User: The target is the CREG-like beta-barrel domain-containing protein from Basidiobolus meristosporus CBS 931.73.

Target sequence: MVRNYGVGTLITNYPDGQPFGTMDYFSDDCGRSGNPIFLMSTLQVSVQNLQASPRAAFAIQKKLPDQRQSPMPHARFTLMGEIQKLSTDTVNELELKECYLRKHPEAKWWINYPDFEFYRMEVDRIFWIGGFGGFHYIGPIDAEIYHLVDLSGQTPAMHQKPMWERVREMVIQQ

Starting binder: DEEEEEEDIEIFREIFSRFFRLLERRRRAAARGDDDEDAEEEEEELDEEEESLFRLIRAFLKNKNKAPLFYAALIRLLFV

The predicted pose of the binder on its target:
């Protein structure tokens, strides 16, 4: 399947500390922050757990685009942080229903049910397992750097040279 | 240095943007069929560009200070 279905494992905590993991759909916030967006029912155990403790982890597996030199064709990464319910105003201002439906068009059947609400994880810790280009990395990723990546296309002009020329110059100097 | 990190992230963003555009072009070329001469020529061009991109990526990944930045950018691109 070429399309990414946007599914991962959401880990929340029962009040006694017992972890609870279940598969859940997620979306991004139109590339703005890298904070995952969840559309969840108040009837879900995960939502009930989050009311007592907002700390969560979200584990994702993705097929890597570099299959020619990877002995591990899937990357695994875990996003960690606190999950908060989003207000209706926030959902409308950021157009999150539209973003979510772009990734999960089937959600049109339940996105407006009164027990379904939007939640967002404020990612503050990341762990990566995977490789690319024949190299592997297993370890933490700095959350501040993670949030600096901007996919909205808003980037200040950095220099006069074409981007590929700057990359080439950096490689040669290494 | 925050300025150097921002420059590196922008470079990685551009590299990944080119790589994902390359993958999409391969998908479209494959959808046109095996007997399409234009599709075969495009795949040869894509192979050359892909190798060039991987050489650049491998050079970055040998640098331990830049590898976590690369994976941060990759996660953001895979997330969408």
């Amino acid at each position: 399947m070429v399309r990414n279905y946007g599914v991962g494992t959401l880990i929340t905590n029962y009040p006694d500390g017992q972890p609870f993991g279940t598969m859940d759909y997620f979306s991004d916030d139109c590339g703005r922050s890298g904070n995952p967006i969840f559309l969840m029912s108040t009837l879900q155990v995960s939502v009930q757990n989050l009311q007592a403790s907002p700390r969560a982890a979200f584990a994702i597996q993705k097929k890597l685009p570099d299959q020619r030199q990877s002995p591990m064709p899937h990357a695994r990464f875990t996003l960690m942080g606190e999950i908060q319910k989003l207000s209706t105003d926030t959902v409308n201002e950021l157009e999150l229903k539209e973003c979510y439906l772009r990734k999960h068009p089937e959600a049109k059947w339940w996105i407006n049910y009164p027990d379904f609400e939007f939640y967002r994880m404020e990612v503050d810790r990341i762990f990566w397992i995977g490789g690319f280009g024949g190299f592997h990395y297993i370890g933490p990723i700095d959350a501040e750097i993670y949030h600096l990546v901007d996919l909205s296309g808003q980037t200040p002009a950095m220099h006069q040279k074409p981007m590929w020329e700057r990359v080439r110059e950096m490689v040669i100097q290494q | 240095d925050e300025e150097e990190e921002e420059e590196d992230i922008e470079i990685f963003r551009e590299i990944f943007s080119r790589f994902f555009r390359l993958l999409e072009r391969r998908r479209r070329a494959a959808a046109r069929g095996d007997d399409d001469e234009d599709a075969e020529e495009e795949e040869e061009e894509l192979d050359e560009e892909e190798e060039s991109l991987f050489r650049l990526i491998r050079a970055f990944l040998k640098n331990k200070n830049k590898a976590p930045l690369f994976y941060a950018a990759l996660i953001r691109l895979l997330f969408v």

Every structure and binding effect here is computed, not measured.

In the binder, Arg58 touches target Gly133 and Phe135, and Leu61 touches Phe135. Does predicted binding rise after R58L/L61A?

Reply: No, it falls, and the variant has no reliable docking position. Shortening both side chains may weaken the hold on target Phe135, though their effects cannot be separated. The starting design remains the running best.

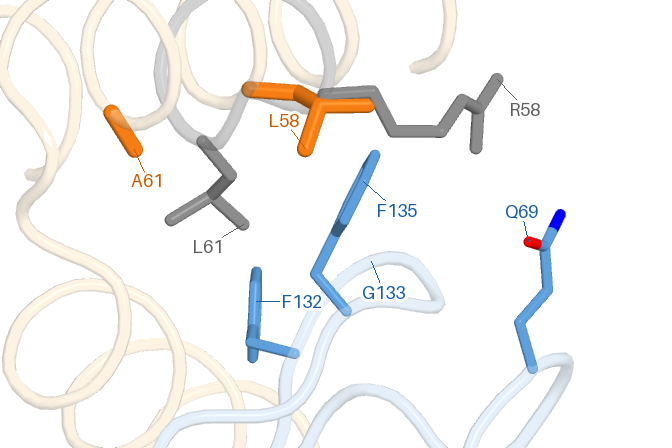
R58L/L61A laid onto the earlier pose near target Gly133 and Phe135, with old side chains gray, new ones orange and target residues blue. Only one of the repeated predictions is pictured each time, with dashes for its possible hydrogen bonds; the text follows the consensus of the predictions, so the two can differ.

User: Binder Ala59 touches target Val171, Pro68 grazes Ile141, and Tyr71 rests on Trp128 and Tyr137. Is A59K/P68Q/Y71I an upgrade?

Reply: Yes, a predicted upgrade, and the new running best. Gln68 hydrogen-bonds to target Tyr137 and the backbone of Pro140 and Asp142, which proline cannot do. Ile71 keeps the aromatic contacts and adds target Ile141, while Lys59 finds no lasting partner. The third helix probably gains a better anchor.

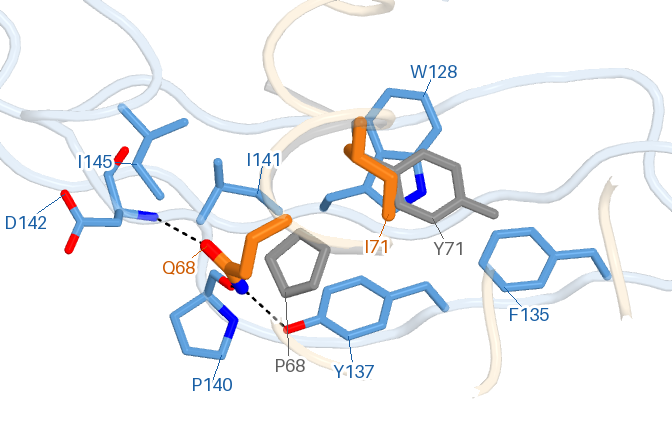
Y71I and P68Q near target Trp128, Tyr137, Pro140, Ile141 and Asp142.

User: Binder Arg76 hydrogen-bonds to the backbone of target Tyr146 and Val149, Leu78 touches Lys62 and Leu64, and Phe79 nestles among Phe26, Pro36 and Leu79. Does R76S/L78F/F79Y make the binder stick better?

Reply: No, modelled binding worsens, with no dependable pose. Serine lacks arginine's reach, and the larger replacements may crowd the site, but any of the three could be responsible.

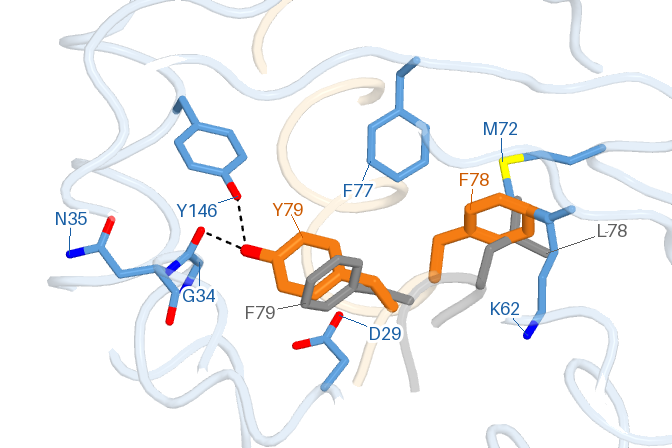
F79Y and L78F near target Gly34, Asn35, Lys62 and Phe77.

User: Binder Glu50 touches target Gln69, Phe54 lies against Gln67, Phe132 and Gly133, and Leu78 meets Lys62 and Leu64. Does binding rise after E50S/F54Y/L78V?

Reply: No, the prediction stays flat, so the running best stands. Tyr54 hydrogen-bonds to target Asp66, but Ser50 loses contact and Val78 only brushes target Asn4. The new bond may offset the lost packing.

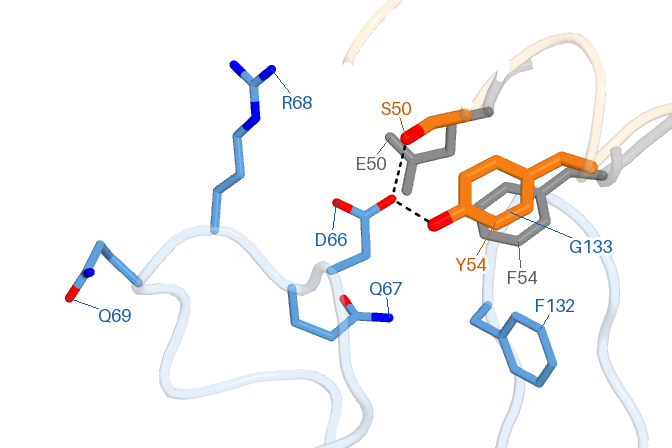
F54Y and E50S near target Asp66, Gln69 and Gly133.

User: Binder Glu5, Ser17 and Arg27, in the first helix, have no consistent target partners. Is E5T/S17F/R27Y an upgrade?

Reply: No, more of a sidegrade in the prediction, and it is not kept. Phe17 reaches target Met163, Tyr27 meets Met170, and Thr5 grazes Leu148. Added contacts alone evidently need not help.

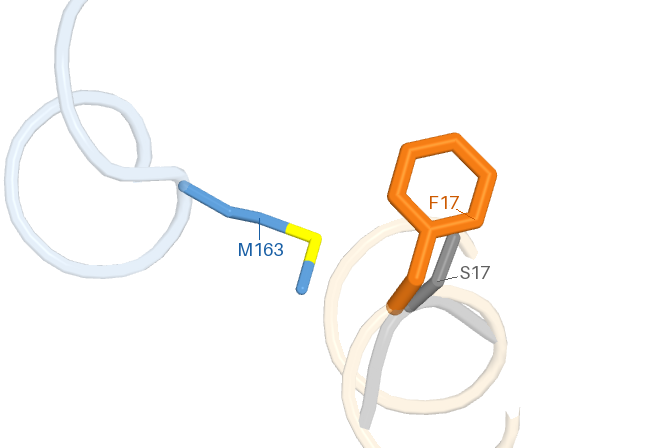
S17F near target Met163, with the old binder laid onto the new pose.

User: Binder Phe79 sits among target Phe26, Pro36, Ile60 and Leu79, and the terminal Val80 touches Asp28. Does F79M/V80Q improve the grip?

Reply: Yes, predicted binding improves, and both mutations carry forward. Met79 contacts target Phe26, Pro36, Phe77 and Leu79 and keeps its backbone hydrogen bond to Lys103. Gln80 touches target Leu151 and bonds through its backbone to Asn4 and Lys103. Flexible methionine may let the chain end settle more comfortably.

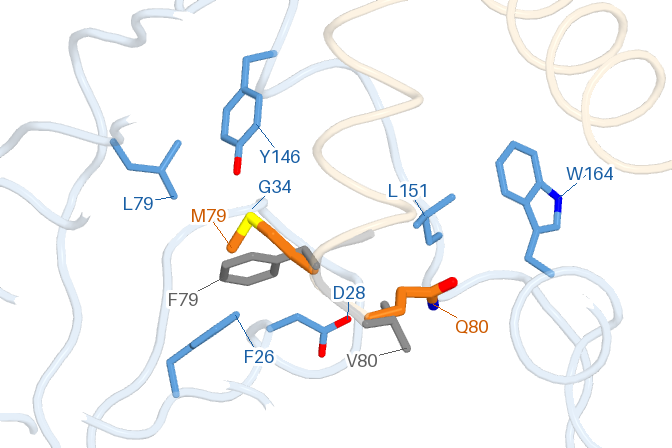
F79M/V80Q near target Phe26, Asp28, Leu79 and Leu151.

User: Binder Glu5 now just brushes target Leu148. Does binding rise after E5F?

Reply: Yes, it rises in the prediction, giving a new running best. Phe5 presses against target Leu148, and binder Phe20 and Met79 pick up target Met170 and Ile60, respectively. This mutation earns the credit alone, probably because a large nonpolar ring covers leucine better than glutamate or the earlier threonine.

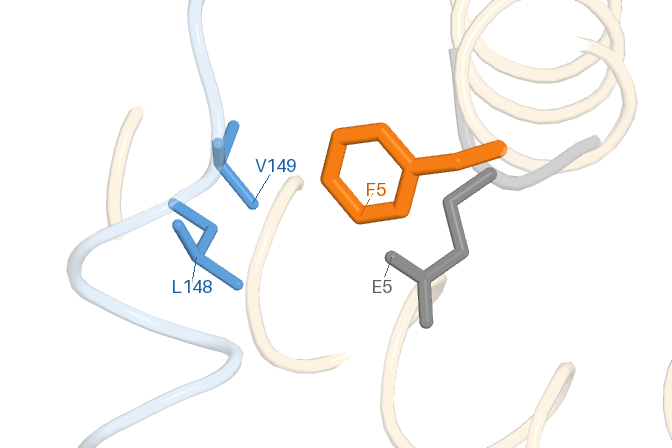
E5F near target Leu148 and Val149.

User: Binder Phe19 touches target Gln67 and Phe132, Phe54 touches Gln67 and Gly133, and Leu78 contacts Lys62, Leu64, Phe77, Trp128 and Val171. Is F19Q/F54M/L78F an upgrade?

Reply: No, a predicted downgrade. The binder shifts, Gln19 loses its partners, and Met54 scarcely reaches target Gly133. Phe78 gains a backbone bond to target Asn4 but gives up Leu64 and Val171. Removing two rings from the target's loops plausibly contributes.

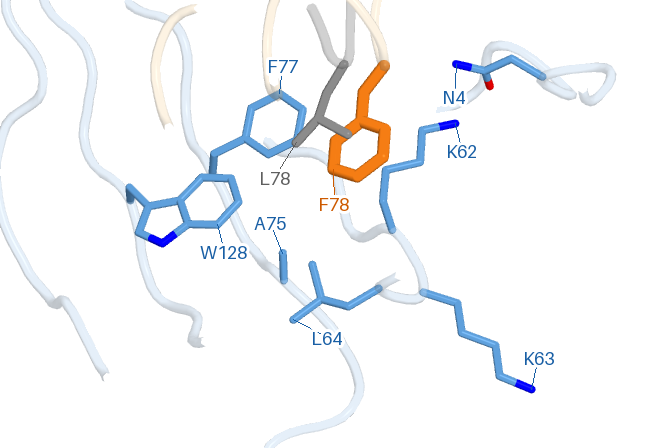
L78F near target Asn4, Lys62, Phe77 and Trp128.

User: Binder Arg26 has no regular partner, Glu50 grazes target Gln67 and Gln69, and Leu69 rests on Ile145. Does R26K/E50K/L69F make it stick better?

Reply: No, computed binding gets worse. Lys26 stays unengaged, Lys50 forms a salt bridge with target Asp66, and Phe69 extends to Val149, Met163, Val167 and Met170. However, the pose moves and binder Phe5 leaves target Leu148, so the new contacts may come at the expense of better ones.

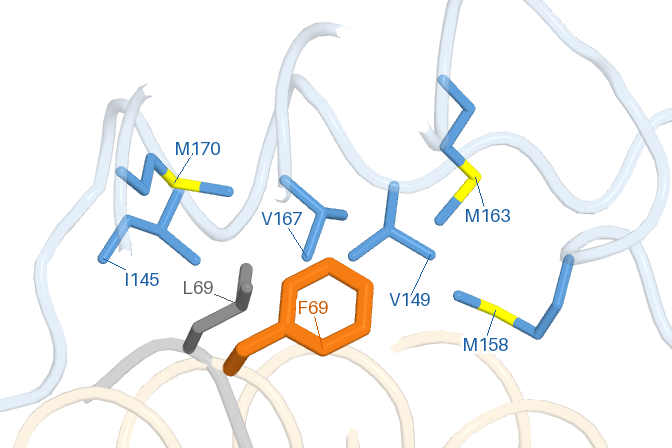
L69F near target Ile145, Val149, Met163, Val167 and Met170.

User: Binder Arg18 makes no stable contact, and Leu23 touches target Pro65. Does binding rise after R18L/L23E?

Reply: Yes, predicted binding rises, and this becomes the running best. Leu18 has no stable partner either, Glu23 still touches target Pro65, and binder Phe19 and Phe20 shed some packing. The contacts do not explain the gain.

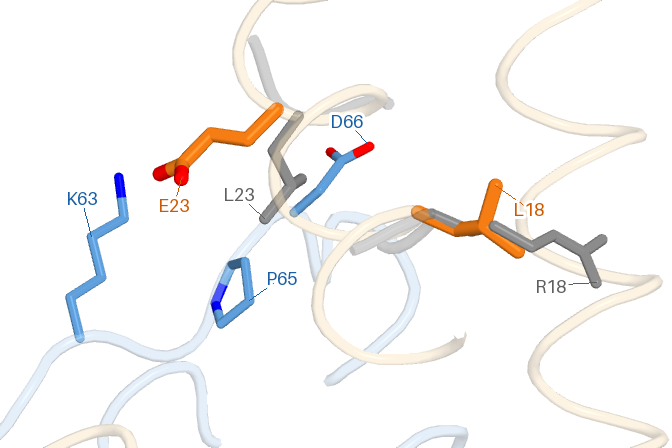
L23E and R18L with target Lys63, Pro65 and Asp66, the old binder laid onto the new pose.

User: Binder Ile11 touches target Met170, and Ile71 sits against Trp128, Tyr137 and Ile141. Is I11Y/I71L an upgrade?

Reply: No, the models show a downgrade. Tyr11 only skims target Met170, while Leu71 keeps its neighbours and adds Phe135. Weaker packing at binder position 11 may be the cost, though leucine's different shape could also matter.

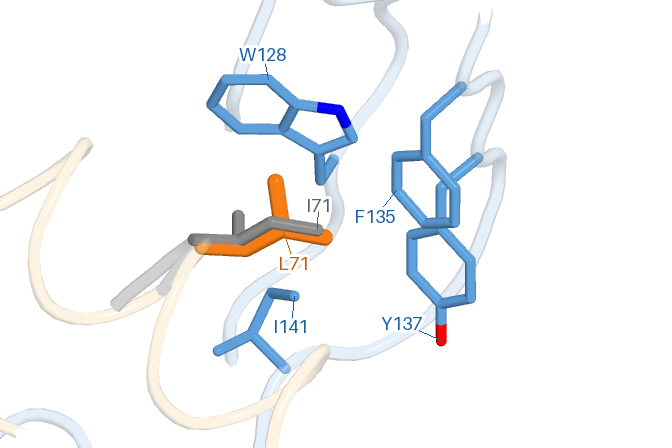
I71L near target Trp128, Phe135, Tyr137 and Ile141.

User: Binder Ile9 touches target Val149, and Ile57 touches Phe132. Does I9N/I57M strengthen binding?

Reply: No, it is predicted to weaken it. Asn9 hydrogen-bonds to target Trp164 and the Asp150 backbone, and Met57 adds Gly133. Meanwhile, binder Phe20 and Glu23 leave target Pro65, and binder Arg76 loses its bond to target Gly31. Those losses may outweigh the additions.

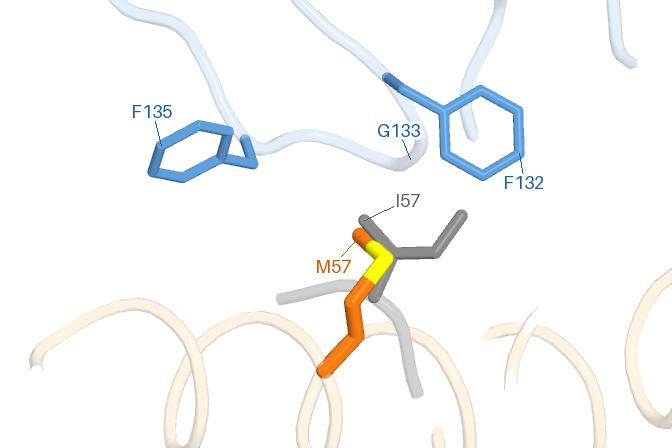
I57M near target Phe132, Gly133 and Phe135.

User: Binder Glu10 touches target Met163, Ala67 has no settled partner, and Leu77 touches Leu151. Does binding rise after E10R/A67R/L77Y?

Reply: Yes, computed binding rises, and all three join the running best. Arg10 grazes target Gln154, Arg67 reaches Tyr137, and Tyr77 stays on Leu151, whose backbone gains a hydrogen bond from binder Arg13. Longer reach may help, despite lost bonds to target Arg68.

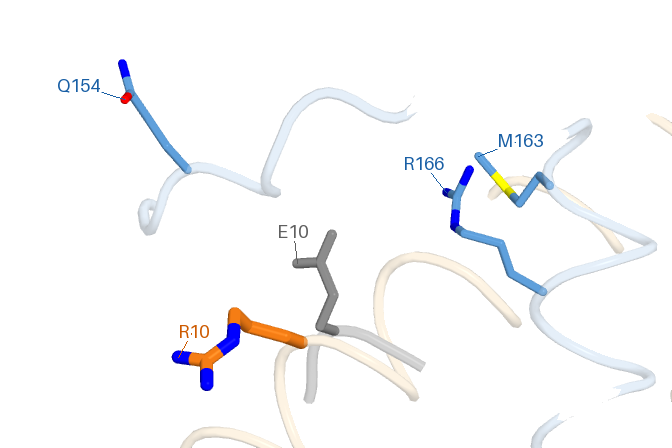
E10R near target Gln154, Met163 and Arg166.

User: Binder Arg21 brushes target Met163, and Lys59 touches Gln174. Is R21L/K59Y an upgrade?

Reply: No, a predicted sidegrade, so the running best is unchanged. Neither replacement holds on to the target, suggesting that the old contacts contribute little.

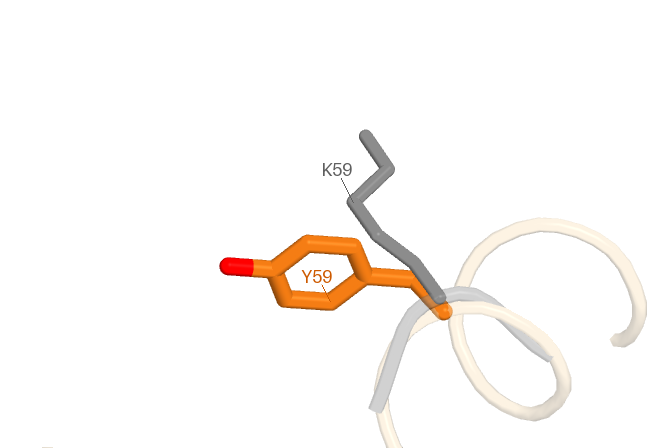
K59Y, with the old binder laid onto the new pose and no target residue close enough to draw.

User: Binder Ile9 touches target Val149, Arg21 brushes Met163, and Leu61 contacts Phe132 and Phe135. Does I9V/R21E/L61A make it stick better?

Reply: Yes, predicted binding improves, and the variant is kept. Val9 lightly touches target Val149, Asp150 and Leu151, Glu21 meets Met163, and Ala61 retains Phe135. Binder Glu23 and Glu50 gain bonds to the backbone of target Asp66 and Arg68, respectively, perhaps because smaller side chains allow closer seating. Since L61A is tolerated here, R58L becomes the likelier cause of the first variant's loss, though the surrounding sequence differs.

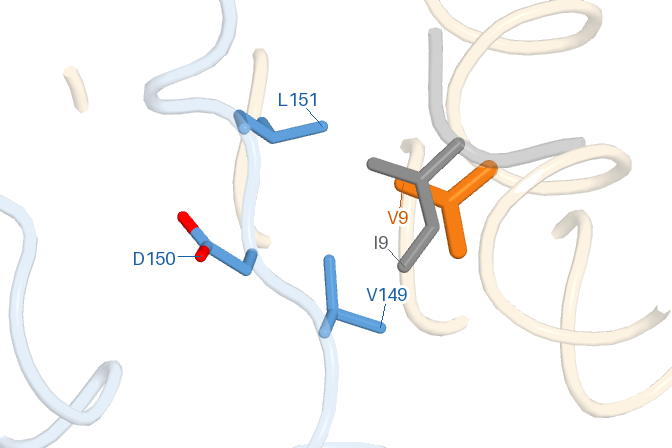
I9V near target Val149, Asp150 and Leu151.

User: Which design is best overall, and what does this target want?

Reply: This latest variant, with a confidently modelled interface and far better predicted binding than the start: DEEEFEEDVRIFREIFSLFFELEERRRRAAARGDDDEDAEEEEEELDEEEESLFRLIRKFAKNKNKRQLFIAALIRYLMQ

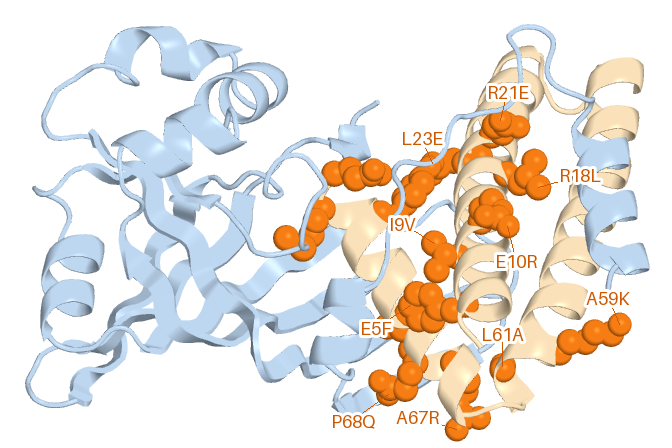
The final complex, with the target pale blue, the binder pale orange and side chains that differ from the start as orange spheres.

The predictions favor a mostly nonpolar third helix. Binder Ile71, Leu74, Ile75 and Leu78 cover target Trp128, and flexible Met79 fits among target Phe26, Pro36, Phe77 and Leu79. Binder Gln68 and Arg76 supply long polar side chains that bond to the target's backbone, and binder Gln80 bonds through its own backbone to target Lys103.

Elsewhere they favor aromatic rings: binder Phe5 on target Leu148, and binder Phe16, Phe19, Phe20 and Phe54 along the loops bearing target Pro65, Phe132 and Gly133. Acidic binder Glu14 and Glu23 pair with target Arg166 and Lys63.

They discourage added bulk at binder positions 11, 69 and 78, and stripping away Phe19, Arg58 or Arg76, although each warning comes from combined mutations. Above all, they disfavor adding contacts at the cost of existing anchors.